Side-chain replacements in a nanobody against a DUF234 protein

The target was the DUF234 domain-containing protein of Cecembia lonarensis.

Target sequence: MKEIITRDFSTYSGRMLEDYFIQKVKTEKKYNLIGTYWEKNNQNEIDIVAVNELKKTVLFAEVKRQKKNISLEKLKYKSLHLQKQFEGYSFTFKAFGMEDM

Starting nanobody, numbered sequentially rather than by an antibody scheme: QVQLQESGGGLVQAGDSLRLSCTTSGSVSIIQTTGWFRQAPGEEREFGASIETGGFLLYADSVKGRFTISRDNAKNTVYLQMNSLKAEDTAVYYCAAKVRGVLMPEEEIDYWGQGTQVTVSS

Structure prediction before any mutation:
């Protein structure tokens, strides 16, 4: 049983990788709120949205196994709807991959 | 013009799960964001989680990973699935709704429910 689960690591590592970076962001203690963004057509999904309400900052982040497969320009575009909802906030965009573990 | 009704609270043991429901009636289409606050005895009411009509889900970092917010638009109902409950989760849970905005500062909430008690025994 355990070894079968280990051999299916690629599927589990996708979810585990996101959870790892969510916890890493939480340990920075820079944010009081953590969320995700999705749309029905799945065009503007964002893996991590972290918010500091007091300092008025938002982190938008994508997580992939290979960091080079993340386009920060695409992430900025995908986040435009939320940026309009955060008047007066400053925004940070990050890519997380296995090399950042 | 908007009414919120919570249900699903009760007494459970640590480690159990509960699902709270918040049904919205009245002028439901004016609401952009619905969410949950909680107030433990002797403490201030604190934000738990919210869901926005555009698909933005947000959680206090203290509940992220154990609590999940979701929505059934056909029933005008927002759910809070609470897993791995701890004694520290004992509180009155309030549904809250906001006409405009994705963040839910307590002083900006437009509509409140009556609250439902959740008690987690060790």
């Amino acid at each position: 049983m355990k070894e079968i689960i280990t051999r299916d690591f690629s599927t589990y590592s996708g979810r585990m990788l996101e959870d790892y970076f969510i916890q890493k962001v939480k340990t920075e203690k820079k944010y009081n709120l953590i969320g995700t963004y999705w749309e029905k057509n799945n065009q503007n999904e964002i893996d991590i949205v972290a918010v500091n309400e007091l300092k008025k900052t938002v982190l938008f982040a994508e997580v992939k196994r290979q960091k080079k497969n993340i386009s920060l320009e695409k992430l900025k575009y995908k986040s435009l709807h939320l940026q309009k909802q955060f008047e007066g906030y400053s925004f940070t965009f990050k890519a997380f991959g296995m090399e950042d573990m | 013009q908007v009414q919120l009704q919570e249900s699903g609270g009760g007494l459970v043991q640590a480690g159990d799960s509960l699902r709270l429901s918040c049904t919205t009636s009245g002028s439901v289409s004016i609401i952009q964001t619905t969410g949950w606050f909680r107030q433990a005895p002797g403490e201030e009411r604190e934000f738990g989680a919210s869901i926005e009509t555009g698909g933005f889900l947000l959680y206090a970092d203290s509940v992220k990973g154990r609590f999940t917010i979701s929505r059934d638009n056909a029933k005008n109902t927002v759910y809070l699935q609470m897993n791995s409950l701890k004694a520290e989760d004992t509180a009155v849970y309030y549904c809250a709704a906001k006409v405009r905005g994705v963040l839910m500062p307590e002083e900006e909430i437009d509509y409140w429910g009556q609250g439902t008690q959740v008690t987690v025994s060790s």

All structures and binding effects described here were computed, not measured.

The first mutant was L57I, in the binder's CDR2, where L57 made a backbone-to-backbone hydrogen bond with target T36. It was predicted to be about as tight a binder as the parent sequence, meaning the best design so far, and was not kept. I57 made the same bond, which needs no particular side chain.

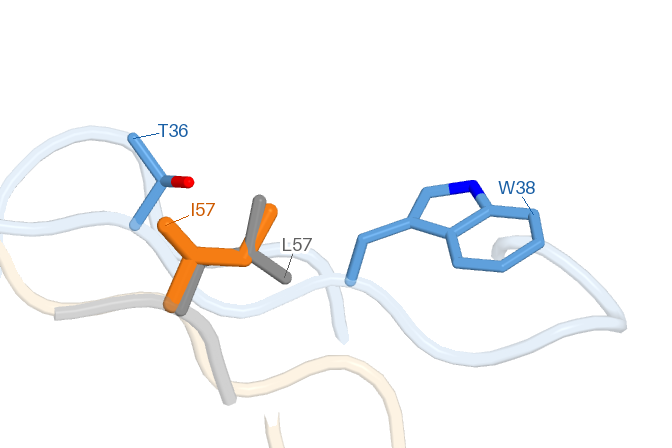
L57I beside target T36 and W38, with the old side chain gray, the new one orange and target residues blue. In every panel, a dashed line is a polar contact in that particular model; the description keeps to bonds found in a majority of the models.

Y59F altered another CDR2 residue, whose backbone was hydrogen-bonded to that of target I34. The takeaway was that predicted binding held steady, so the parent stayed. F59 preserved the bond, and the tyrosine hydroxyl appeared to contribute little.

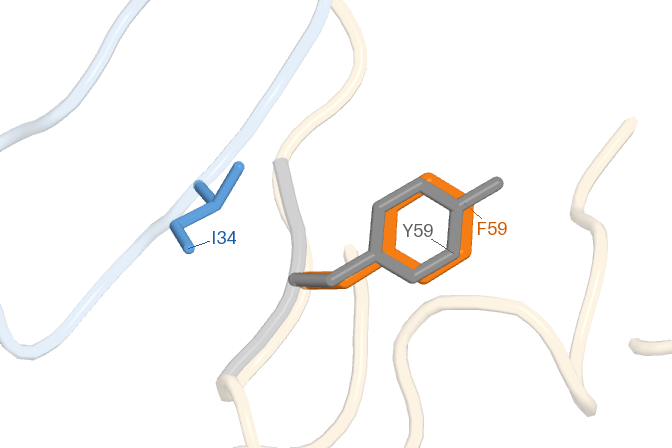
Y59F with target I34.

E52L replaced a CDR2 glutamate that only grazed target H81. The modelled interaction lost strength against the parent sequence. L52 found no lasting contact. A polar group may suit the neighborhood of the histidine better, though so faint an original contact explained little.

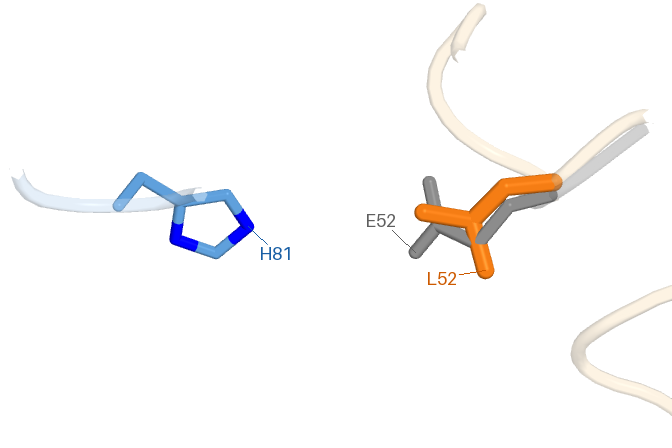
E52L with target H81.

Q32K changed a CDR1 glutamine that hydrogen-bonded to target Q85. The complex was predicted to form about as readily as before, and the parent was retained. K32 merely brushed Q85, suggesting that the hydrogen bond was worth little.

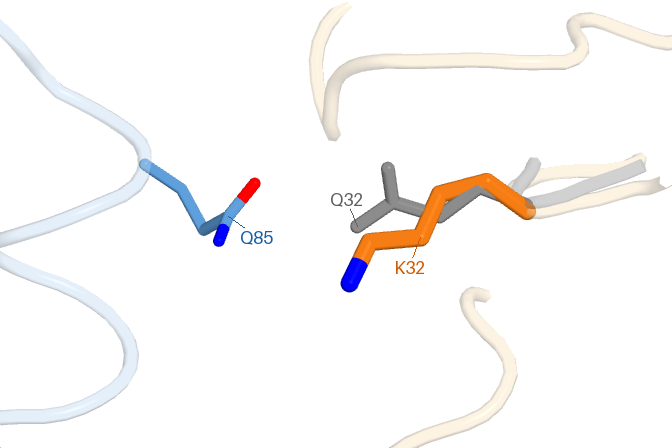
Q32K with target Q85.

L58W enlarged a CDR2 leucine that rested against L33 on a target strand. Compared with the parent sequence, predicted binding was far weaker. The mutant could not be placed on the target with confidence, so its contacts were unknown. The indole ring was plausibly too large for the space beside the paired backbones.

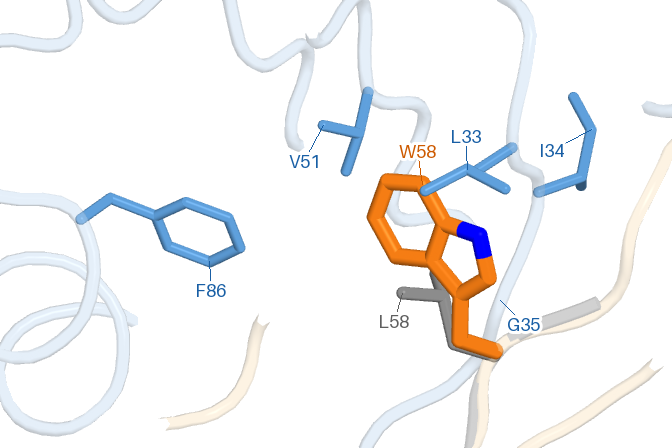
L58W laid onto the earlier design's pose, with target L33, I34, G35, V51 and F86.

L57R returned to the leucine whose backbone bonded to target T36. The resulting nanobody was a tighter predicted binder than the parent sequence. R57 kept that bond, lay against target W38, hydrogen-bonded to the W38 backbone and formed a salt bridge with target E39. The binder's framework residue R71 also gained a salt bridge with E39. Arginine probably suited this spot because its long chain can cover an aromatic ring while its charged tip donates hydrogen bonds. L57R was carried forward.

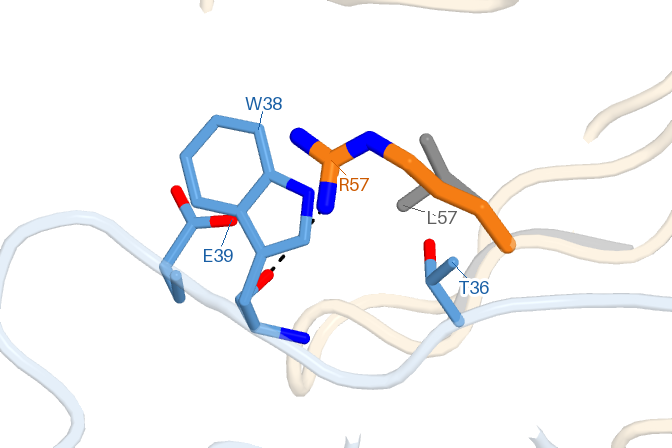
L57R with target T36, W38 and E39.

P105R replaced a CDR3 proline that had no persistent contact with the target. Here, predicted binding improved. R105 formed a salt bridge with target E53, and binder E52 gained a hydrogen bond to target H81. The likely benefit was that an idle position now reached an acidic loop residue. The parent sequence became L57R+P105R.

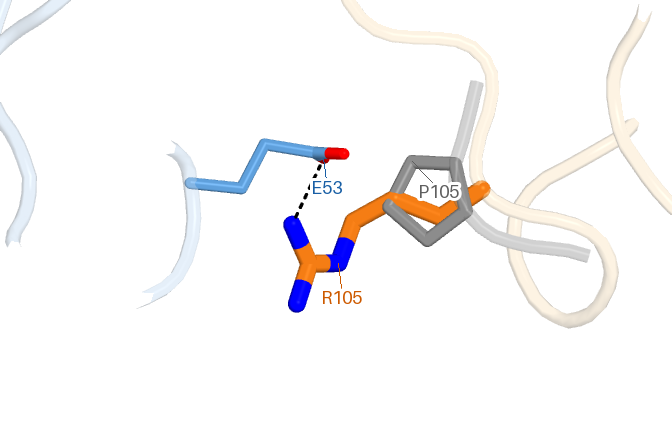
P105R with target E53.

L103M changed a CDR3 leucine that lay against target E53 and F86. The computed interaction kept roughly the strength of the parent sequence, which stayed in place. M103 retained both neighbors and also reached target L33 and V51. The extra contact may have been offset by the cost of ordering a more flexible side chain.

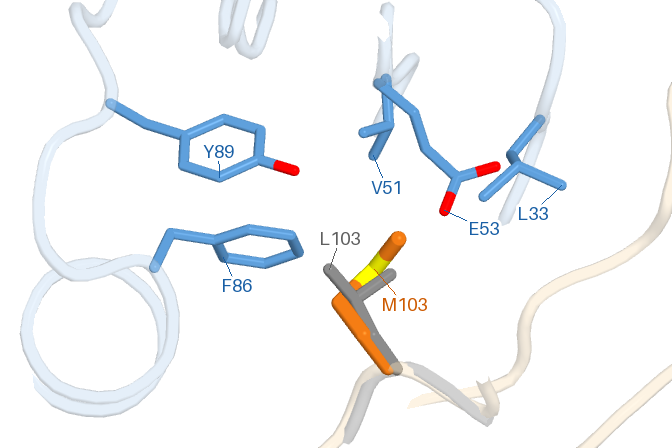
L103M with target L33, V51, E53, F86 and Y89.

G55T added a side chain to a CDR2 glycine whose backbone hydrogen-bonded to that of target W38. Upon this replacement, the complex was predicted to form far less readily. T55 still bonded to the W38 backbone, but the original backbone pairing was gone. Binder R57 lost its hold on W38, and binder R71 its bridge to target E39. Glycine probably allowed a close approach or a backbone shape that threonine could not.

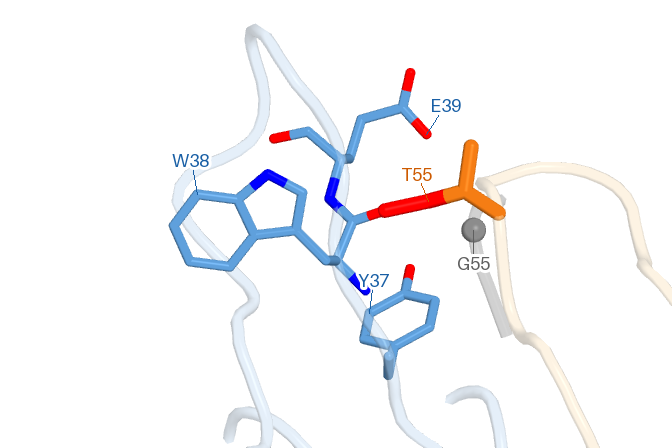
G55T with target Y37, W38 and E39.

V102T put a hydroxyl in place of a methyl group on a CDR3 valine that touched target Q85 and F86. Against the parent sequence, it was weaker in the prediction. T102 stayed against Q85 and hydrogen-bonded to it, but lost F86. Since the two side chains are similar in shape, nonpolar contact with the ring seemed worth more than the new bond.

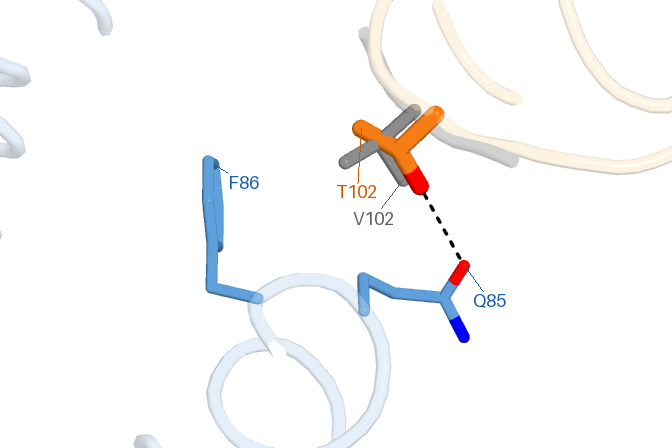
V102T with target Q85 and F86.

R57M replaced the CDR2 arginine that paired with the backbone of target T36 and both lay against and hydrogen-bonded to target W38. This mutant was a looser predicted binder than the parent sequence. M57 kept only the T36 bond, and binder R71 lost its salt bridge with target E39. Length alone was evidently insufficient without the charged, hydrogen-bonding tip.

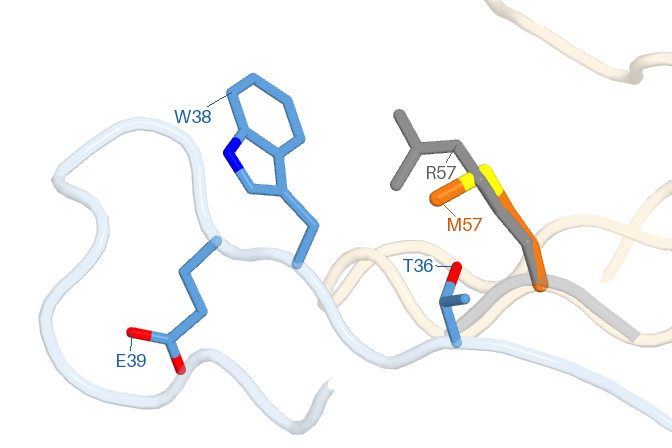
R57M with target T36, W38 and E39.

L58G removed the CDR2 side chain that rested on target L33. The takeaway was that predicted binding deteriorated sharply. G58 only skimmed target L33, I34 and G35. Binder F56 picked up L33 but lost target Y37 and F86, binder R57 lost its bond to the target W38 backbone, and binder G54 gained one to target Y37. The loop seemed to shift around the vacancy, implying that leucine both filled space and positioned its neighbors.

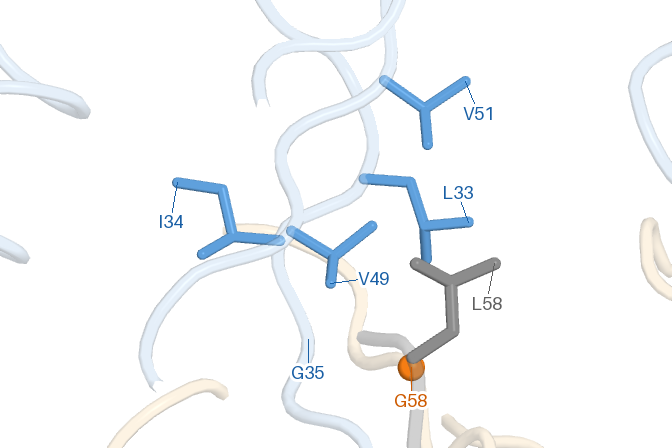
L58G with target L33, I34, G35, V49 and V51.

R57L restored the starting leucine in place of the arginine that engaged target T36 and W38. The modelled interaction lost strength relative to the parent sequence. As with methionine, only the T36 backbone bond survived, and the bridge from binder R71 to target E39 disappeared. The arginine's advantage therefore appeared to persist with P105R present.

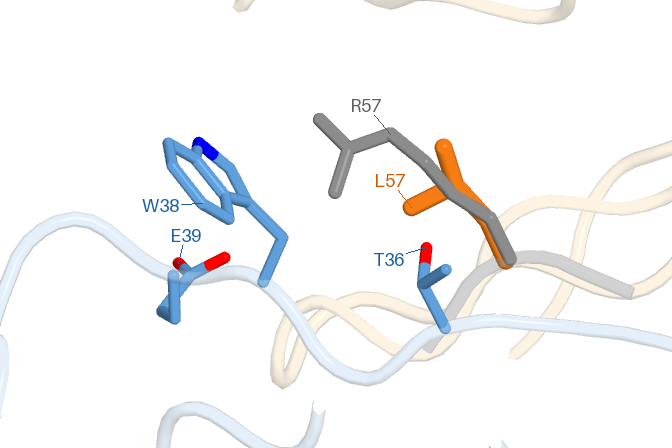
R57L with target T36, W38 and E39.

L58R put a charged side chain where the binder's leucine met target L33. The complex was predicted to form far less readily than with the parent sequence. No reliable binding arrangement emerged, but burying a long, charged group among nonpolar residues would be costly. Together with tryptophan and glycine, this pointed to a site that needs a medium-sized hydrophobic residue.

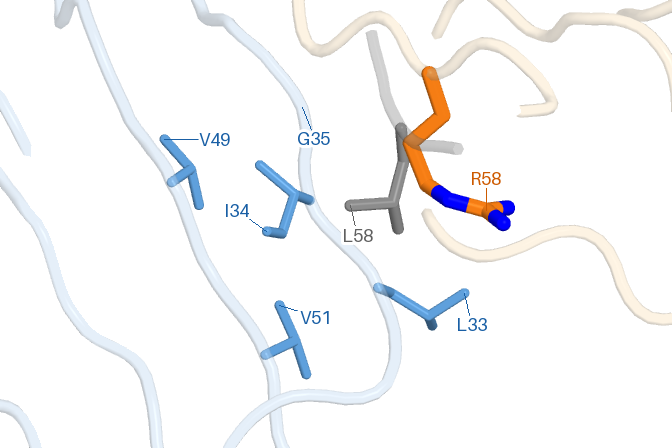
L58R with target L33, I34, G35, V49 and V51.

G55W placed a large ring on the CDR2 glycine that paired with the backbone of target W38. Compared with the parent sequence, computed binding was far weaker. W55 leaned on target E39, but the backbone bond vanished. Binder R57 again lost W38, and binder E52 lost its bond to target H81. Two very different side chains had now disrupted the same region, suggesting that the position needs glycine itself.

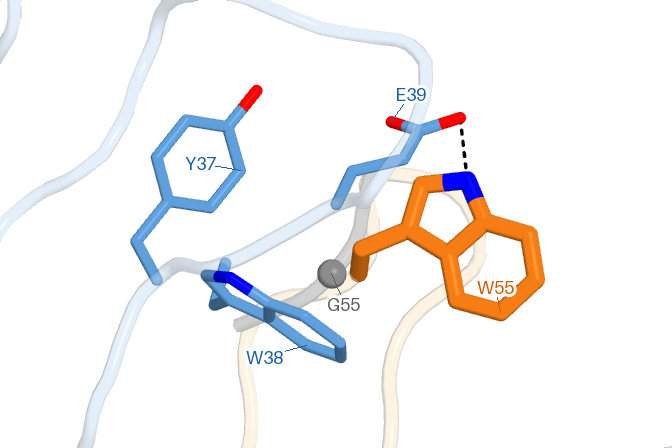
G55W with target Y37, W38 and E39.

F56L changed a CDR2 phenylalanine nestled among target Y37, V49, L82 and F86. The result was a tighter predicted binder than the parent sequence. L56 touched the same residues, while binder E52 lost its hydrogen bond to target H81, so the contacts did not explain the gain. Leucine may simply have fitted this hydrophobic pocket with less strain than a rigid ring. F56L joined the parent sequence.

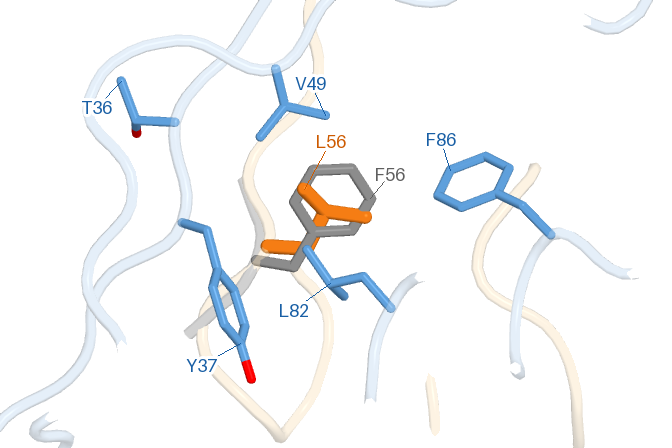
F56L with target T36, Y37, V49, L82 and F86.

L56V shortened the binder's leucine in that pocket of target Y37, V49, L82 and F86. This time, predicted binding deteriorated greatly. V56 still touched Y37 and L82 but lost V49 and F86, and the backbone of binder G54 lost a hydrogen bond to target N42. Valine was probably too short to span a pocket that both leucine and phenylalanine could reach across.

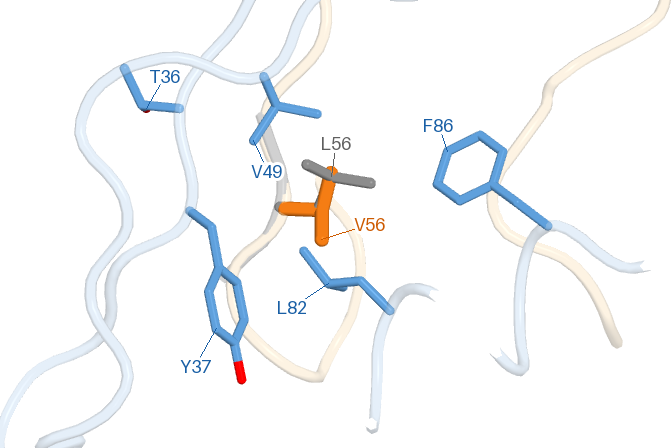
L56V with target T36, Y37, V49, L82 and F86.

G54V replaced the CDR2 glycine whose backbone bonded to target N42. The predicted interaction lost strength against the parent sequence. V54 pressed on target Y37, E39 and H81, but the N42 bond was gone, as were the salt bridges from binder R57 and R71 to E39. The added bulk likely crowded the glutamate away from its partners.

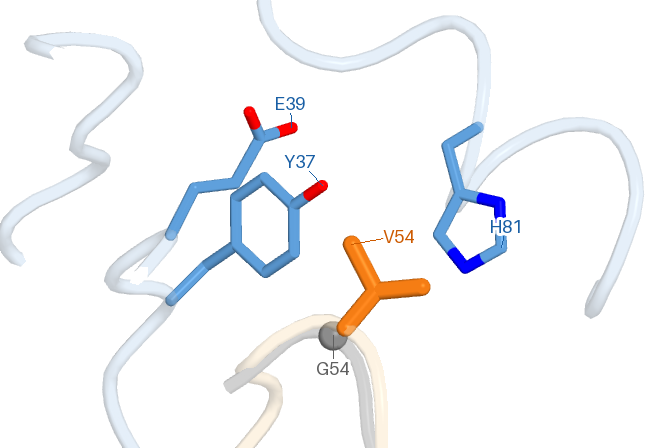
G54V with target Y37, E39 and H81.

The best design overall was F56L+L57R+P105R. It was predicted to bind far better than the starting nanobody, and its interface was modelled with confidence.

Final sequence: QVQLQESGGGLVQAGDSLRLSCTTSGSVSIIQTTGWFRQAPGEEREFGASIETGGLRLYADSVKGRFTISRDNAKNTVYLQMNSLKAEDTAVYYCAAKVRGVLMREEEIDYWGQGTQVTVSS

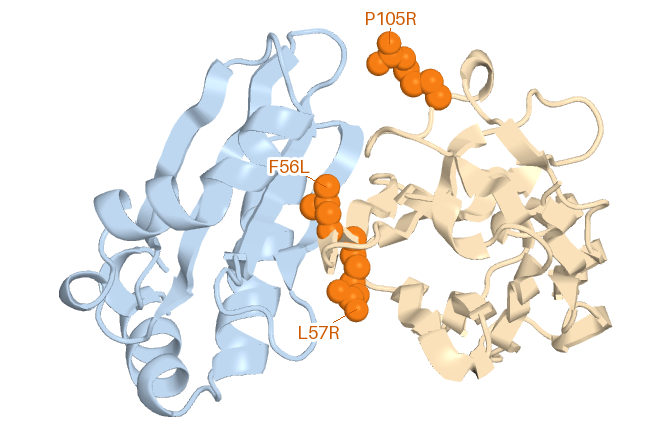
The final complex, with the target pale blue, the binder pale orange and the side chains that differ from the start as orange spheres.

The predictions favored a binder whose CDR2 ran along the target's strand, with the backbones of binder positions 55, 57 and 59 bonded to target W38, T36 and I34. They favored leucine at binder position 56, in the pocket of target Y37, V49, L82 and F86, and at 58, against target L33. Valine at 56 and a much larger, much smaller or charged residue at 58 were costly. Binder positions 54 and 55 did best as glycine, since added side chains disturbed the contacts around target W38 and E39.

Around that core, the predictions favored arginine at binder position 57, facing target W38 and E39, and at 105, facing target E53. They also preferred nonpolar valine to threonine at binder position 102, beside target F86, and glutamate to leucine at 52. Binder positions 32, 59 and 103 tolerated the replacements tried. Extra contacts alone did not raise predicted affinity, and those gained at the expense of backbone pairing or salt bridges were best avoided.